# Minibinder variants against a bacterial PTS EIIB type-3 domain-containing protein

Target sequence: MRILFIMDITKEVGWYARIYYELADLKKEVEEYFSRSYNVSTDPTKVALADLVVLPEIVEPFFQEKKNKHVLVVPTTFFLTKDFDQIKKLIDLQTNDIS

Starting minibinder: SREEAERRLARYRRYLARSYVRVMREIERKHPGRLSRRKLAKIRRIFAAMAPSALRYAAARLRAQ

Predicted starting complex, target first:
């Protein structure tokens, strides 16, 4: 099961802006936590390869590649407070339904 | 048209502004007095990275039309 987390939509260079350092760290934490259970990516260019796309709800209106994709929308607060156990519960339920 | 694109971007900006207020209120409500000023500032910066990225994406898509 290949899972893509889209927490921002562009590949623009956020690495050089101070605010994007915090998001880059969060992406690394997400990859570290969820790679224990799934094949994960936070690279938004990998939509075609993903079996499930996970989005914070603030991102959903901007995500336009929903056709023939399983999409899980998660409260943004779970990412911001790093409540990864709650996110995992939602993902586990969704992947059981896909199976 | 350019006018339609600008209206869509204005809607996206309003959506993100309202979402920020809602999200920050929810965090404070669920964690009353438990989050330091440093942690709250970090949370705000992460939100600020997510929201502008989404807006830049929408703007780029509208310009390509």
């Amino acid at each position: 099961m290949r899972i893509l987390f889209i927490m921002d939509i562009t590949k623009e260079v956020g690495w050089y802006a101070r605010i994007y350092y915090e998001l880059a760290d969060l992406k690394k934490e997400v990859e570290e936590y969820f790679s224990r259970s799934y094949n994960v990516s936070t690279d938004p260019t990998k939509v075609a390869l993903a079996d499930l796309v996970v989005l914070p709800e603030i991102v959903e209106p901007f995500f336009q590649e929903k056709k023939n994709k399983h999409v899980l929308v998660v409260p943004t607060t779970f990412f911001l407070t790093k409540d990864f156990d709650q996110i995992k519960k939602l993902i586990d339920l969704q992947t059981n339904d896909i199976s | 048209s350019r006018e339609e694109a600008e209206r869509r971007l204005a809607r996206y900006r309003r959506y993100l502004a309202r979402s920020y207020v809602r999200v920050m209120r929810e965090i404070e409500r669920k964690h009353p007095g438990r989050l330091s000023r440093r942690k709250l500032a970090k949370i705000r910066r992460i939100f600020a990275a997510m929201a502008p990225s989404a807006l830049r994406y929408a703007a780029a898509r509208l310009r390509a039309q």

All structures and binding outcomes here are computed predictions, not measurements.

## Glu26 to Asp

What happens when binder Glu26 becomes Asp?

Prediction: The variant ranks worse than its parent, the starting design. Glu26, in the first helix, rests against target Thr77, which the shorter Asp hardly reaches. Binder His31 also leaves target Thr81, and binder Ser53 loses its hydrogen bonds to the target backbone. Since the charge is unchanged, reach probably matters.

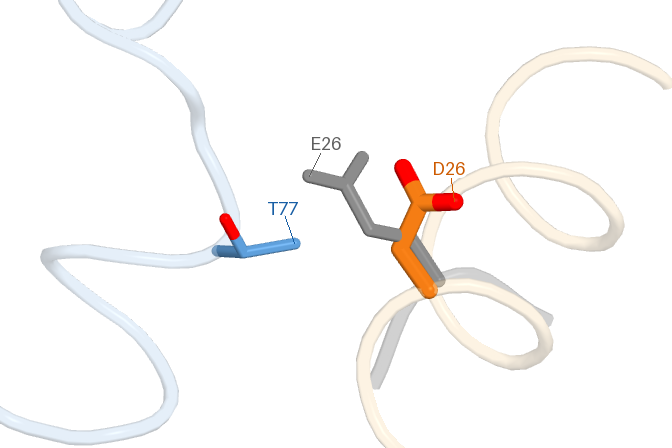
Glu26 to Asp beside Thr77, with the old side chain gray, the new one orange and target residues blue. The close-ups each come from a single predicted structure, whose polar contacts are dashed; the discussion ignores those that don't recur across predictions.

## Glu26 to Gln, Arg45 to Gln, Ser53 to Gly

How do Gln26, Gln45 and Gly53 fare together?

Prediction: They score far below the parent, and the binder cannot be placed reliably. The replacements remove Arg45's salt bridge to target Glu22 and the Ser53 side chain, at a position that hydrogen-bonds to the backbone of target Ile9 and Thr10. Glycine may also loosen the second helix, but no single cause is isolated.

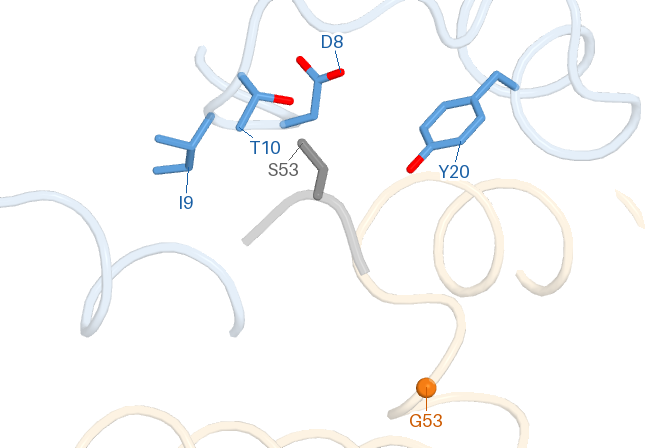
Ser53 to Gly, overlaid on the parent's pose, near target Asp8, Ile9, Thr10 and Tyr20.

## Tyr12 to Asp, Tyr15 to Ile, Phe47 to Ile

What if these aromatic binder residues give way to Asp12, Ile15 and Ile47?

Prediction: Predicted affinity is far lower, with no dependable binding position. In the parent, Tyr12, Tyr15 and Phe47 together cover target Ile58, Pro61 and Phe62, and Tyr15 hydrogen-bonds to the backbone of target Glu57. Stripping the rings and bringing a charge to this greasy patch plausibly undermines it.

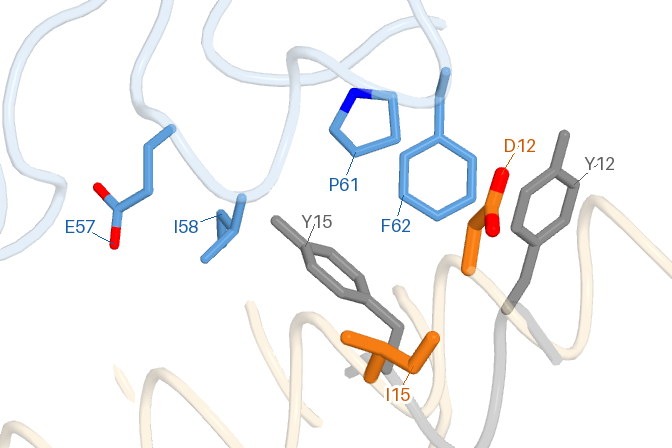
Tyr15 to Ile and Tyr12 to Asp, overlaid on the parent's pose, near target Glu57, Ile58, Pro61 and Phe62.

## Ile27 to Met, Phe47 to Val

How does the binder respond to Met27 with Val47?

Prediction: It comes out far behind, and its placement is uncertain. Ile27 normally nestles against target Thr77, Leu80 and Thr81, while Phe47 meets target Ile58. Both variants that shrink Phe47 fare badly, suggesting its bulk is useful, though neither changes it alone.

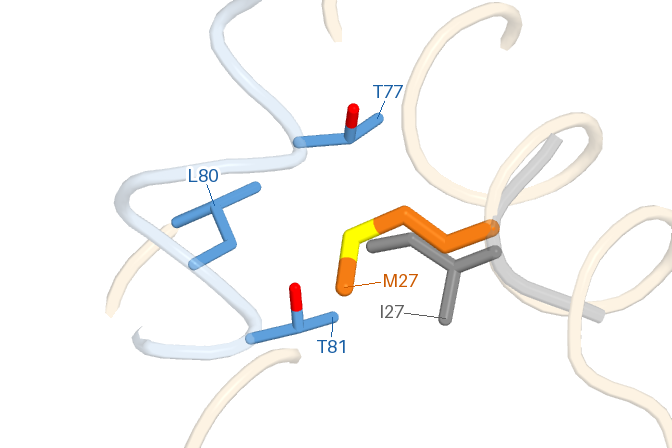
Ile27 to Met, overlaid on the parent's pose, near target Thr77, Leu80 and Thr81.

## Ala48 to His, Ala54 to Leu

What follows from putting His48 and Leu54 in the second helix?

Prediction: This variant is expected to be a much stronger binder and becomes the parent. Ala54 touches only target Phe62, whereas Leu also reaches Ile9 and Val59. His48, like Ala, merely grazes target Ile19. Elsewhere, binder Val23 gains target Thr76 and binder Ile46 gains target Leu23. Fuller hydrophobic packing is a plausible explanation, although the replacements are not separated.

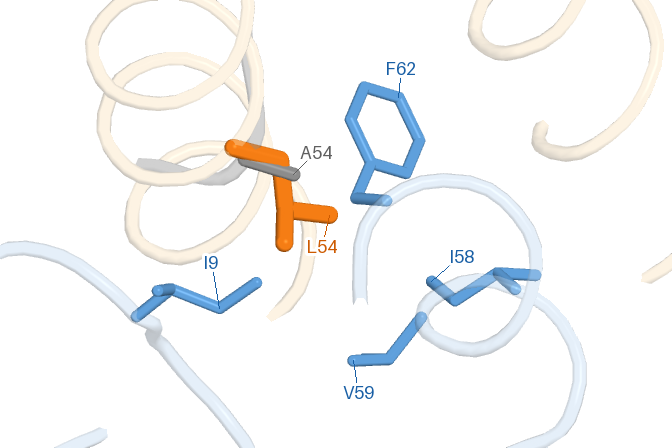
Ala54 to Leu among target Ile9, Ile58, Val59 and Phe62.

## Lys30 to Pro

What does proline do in place of binder Lys30?

Prediction: The variant ranks far worse, and no trustworthy complex emerges. Lys30 only brushes target Phe78, so little direct contact is at stake. Proline lacks the backbone NH that a helix needs and probably distorts the end of the first helix.

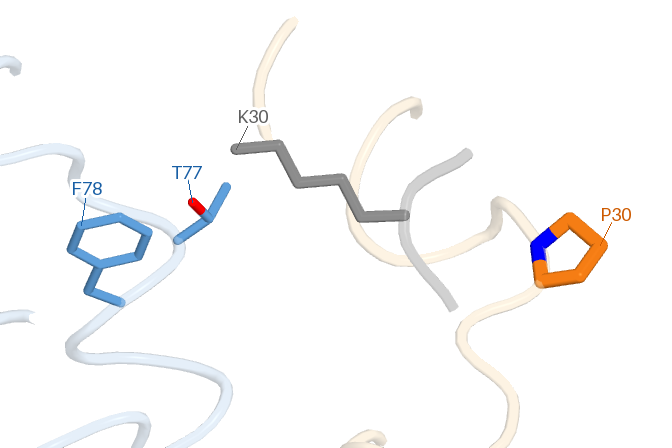
Lys30 to Pro, overlaid on the parent's pose, near target Thr77 and Phe78.

## His31 to Gln, Tyr57 to Leu

Where do Gln31 and Leu57 leave the design?

Prediction: It scores far below the parent. His31, in the binder's loop, lies against target Thr81, which Gln scarcely meets. Leu57 keeps Tyr's contact with target Ile9. The loop shows the visible loss, but either replacement could be responsible.

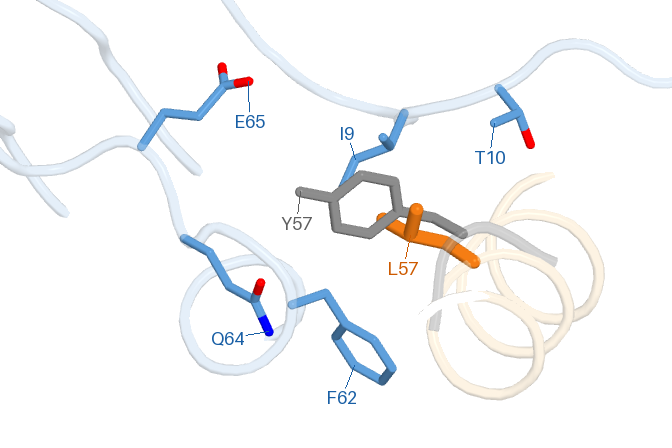
Tyr57 to Leu near target Ile9, Thr10, Phe62, Gln64 and Glu65.

## Val23 to Ala

What is the effect of trimming binder Val23 to Ala?

Prediction: Predicted affinity is lower. Val sits against target Thr76, while Ala only skims Thr77 and Leu80. Binder Arg22 loses its salt bridge to target Glu57, and binder Leu16 and Ser19 meet target Ile58 as Met50 leaves it. The smaller side chain may let the first helix settle less favorably.

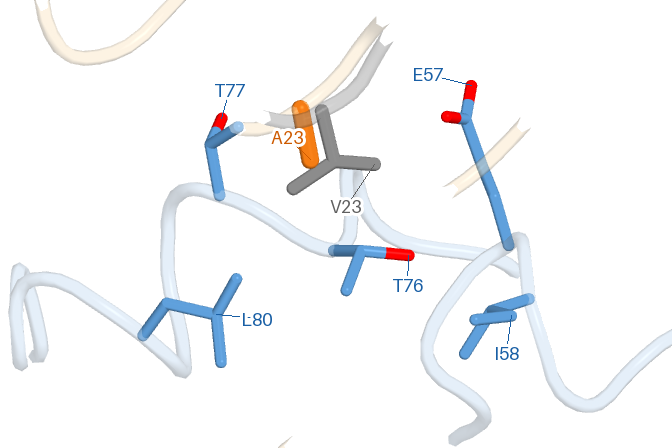
Val23 to Ala near target Glu57, Ile58, Thr76, Thr77 and Leu80.

## Ala49 to Leu

How does Leu compare with Ala at binder position 49?

Prediction: Leu comes out behind. It keeps Ala's contacts with target Ile19 and Leu23 and adds Tyr20, but binder Ile46 loses target Leu23. The extra bulk may crowd a spot where the helices already lie close.

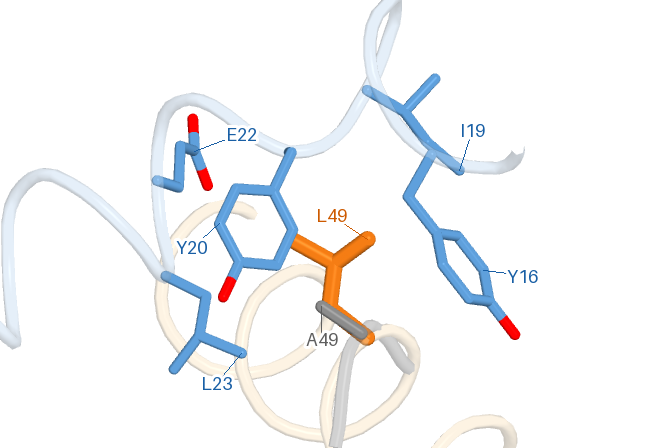
Ala49 to Leu near target Tyr16, Ile19, Tyr20, Glu22 and Leu23.

## Tyr20 to Lys, Val23 to Ile, Tyr57 to Ala

What comes of combining Lys20, Ile23 and Ala57 in the binder?

Prediction: The combination ranks better and is the new parent. Position 20 has no lasting target contact before or after. Ile23 retains target Thr76 and Ala57 retains target Ile9, while binder Ile46 loses target Leu23. These contacts do not explain the gain, though position 57 evidently can do without a ring.

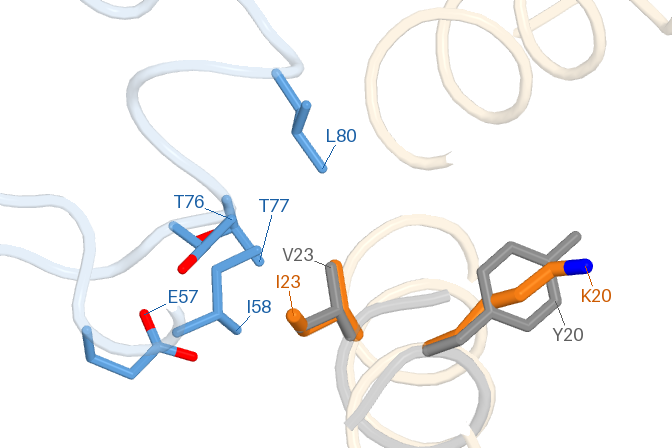
Val23 to Ile and Tyr20 to Lys, with target Glu57, Ile58, Thr76, Thr77 and Leu80.

## Leu54 to Ile

What happens when binder Leu54 becomes its isomer, Ile?

Prediction: The variant is expected to be a much weaker binder. Ile keeps target Val59 and Phe62 but trades Ile9 for Ile58. Binder Leu16 loses target Phe62, and binder Lys42 approaches the like-charged target Lys82. With size unchanged, Ile's particular shape may fit this hydrophobic site poorly.

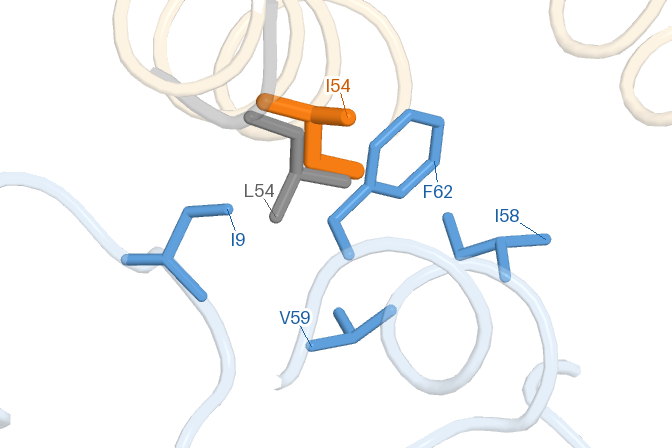
Leu54 to Ile among target Ile9, Ile58, Val59 and Phe62.

## Arg45 to Ala, His48 to Met, Arg56 to Lys

How do Ala45, Met48 and Lys56 affect the binder?

Prediction: It scores about level with the parent, which stays. Ala45 gives up the salt bridge to target Glu22 but touches that residue and Ile19. Met48 remains peripheral. Lys56 meets target Thr10 and forms a salt bridge with Glu12, where Arg made only glancing contacts. Gains and losses may cancel.

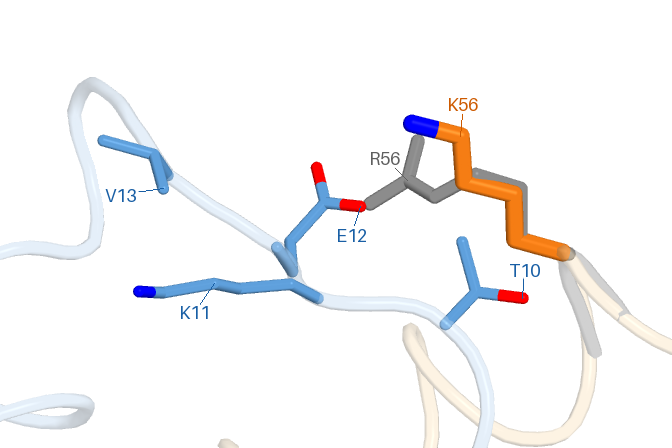
Arg56 to Lys near target Thr10, Lys11, Glu12 and Val13.

## Pro52 to Ala

What does replacing binder Pro52 with Ala do?

Prediction: Predicted affinity is higher, and this variant becomes the parent. Both residues only brush target Tyr20. Elsewhere, binder Ile23 gains target Thr77 and binder Met50 gains target Pro56, while Ile46 loses target Leu26. Removing a proline from within the second helix probably lets it adopt a more regular shape.

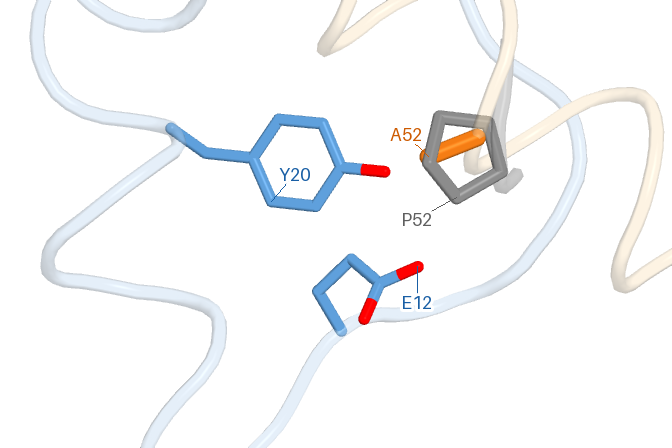
Pro52 to Ala near target Glu12 and Tyr20.

## Leu54 to Val, Ala58 to Tyr

How does the binder do with Val54 and Tyr58?

Prediction: It ranks about the same, so the parent is kept. Val54 holds target Ile9 and Phe62 but lets go of Ile58 and Val59. Tyr58, like Ala, touches Phe62. Binder Tyr15 and Leu16 leave Phe62, while Tyr12 gains a hydrogen bond to the backbone of target Ile58. Repacking may offset the smaller residue at 54.

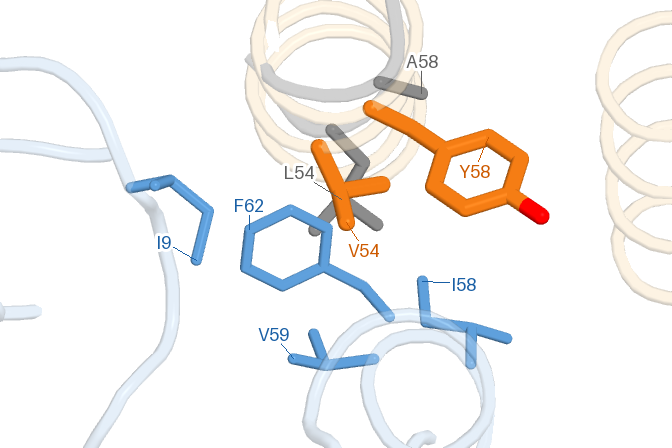
Leu54 to Val and Ala58 to Tyr among target Ile9, Ile58, Val59 and Phe62.

## Arg45 to Glu, Leu54 to Ala

What results from Glu45 together with Ala54?

Prediction: The variant comes out even with the parent and is not carried forward. Glu45 swaps a salt bridge for a like charge beside target Glu22, and Ala54 retains only target Phe62. Binder Ile46 gains target Leu23 and Leu26, and binder Lys42 moves away from target Lys82, perhaps compensating. Leu54 thus appears dispensable in this setting.

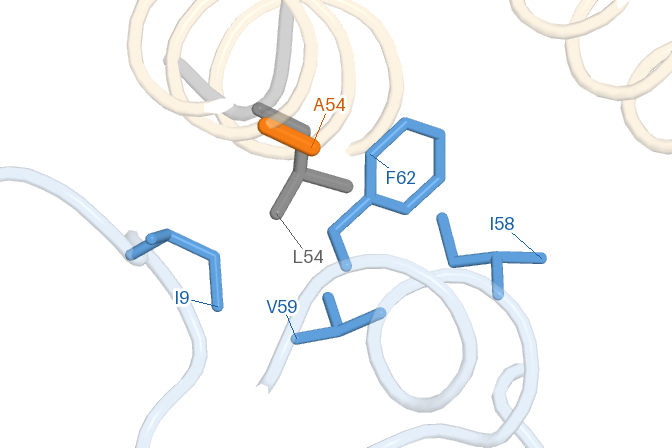
Leu54 to Ala among target Ile9, Ile58, Val59 and Phe62.

## Leu16 to Met

How does Met fare in place of binder Leu16?

Prediction: Predicted affinity is essentially unchanged, and Leu stays. Both side chains lean on target Phe62, suggesting that either hydrophobic residue serves.

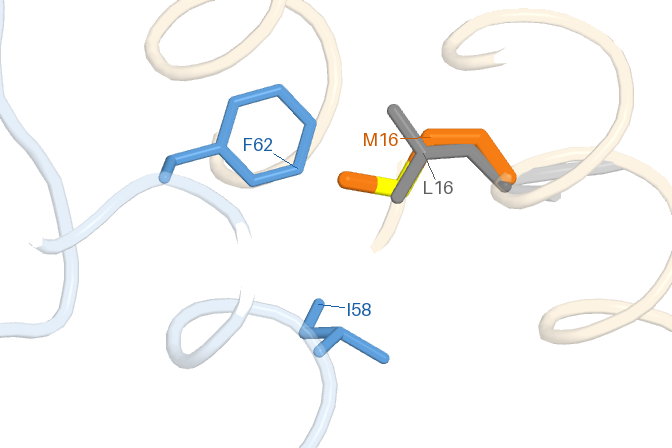
Leu16 to Met near target Ile58 and Phe62.

## What this target wants from a binder

The best design carries Tyr20 to Lys, Val23 to Ile, Ala48 to His, Pro52 to Ala, Ala54 to Leu and Tyr57 to Ala. It ranks far better than the start, with a confidently modelled interface.

Final sequence: SREEAERRLARYRRYLARSKVRIMREIERKHPGRLSRRKLAKIRRIFHAMAASLLRAAAARLRAQ

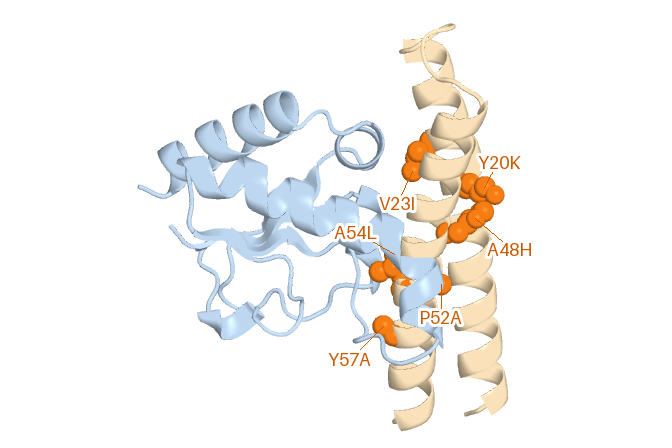
The final complex, with the target pale blue, the binder pale orange and side chains that differ from the start as orange spheres.

The predictions favor hydrophobic cover over target Ile9, Ile58, Val59, Pro61 and Phe62. The binder supplies it with aromatics at 12, 15 and 47, Leu or Met at 16, Met50 and Leu54. Smaller residues at 54 are tolerated alongside other replacements, but Ile is strongly disfavored.

Along target Thr76 to Thr81, the predictions favor Ile or Val at binder position 23, Glu over Asp at 26, and keeping Ile27 and His31, though these last are changed only in combinations. Binder Ser53 hydrogen-bonds to target Ile9 and Thr10, and binder Arg22 and Arg56 pair with target Glu57 and Glu12. Arg45's salt bridge appears less important.

Small Ala suits binder position 49 and suffices at 57. The predictions argue against Leu at 49, Ala at 23, stripping the aromatic cluster, and helix prolines at 30 or 52.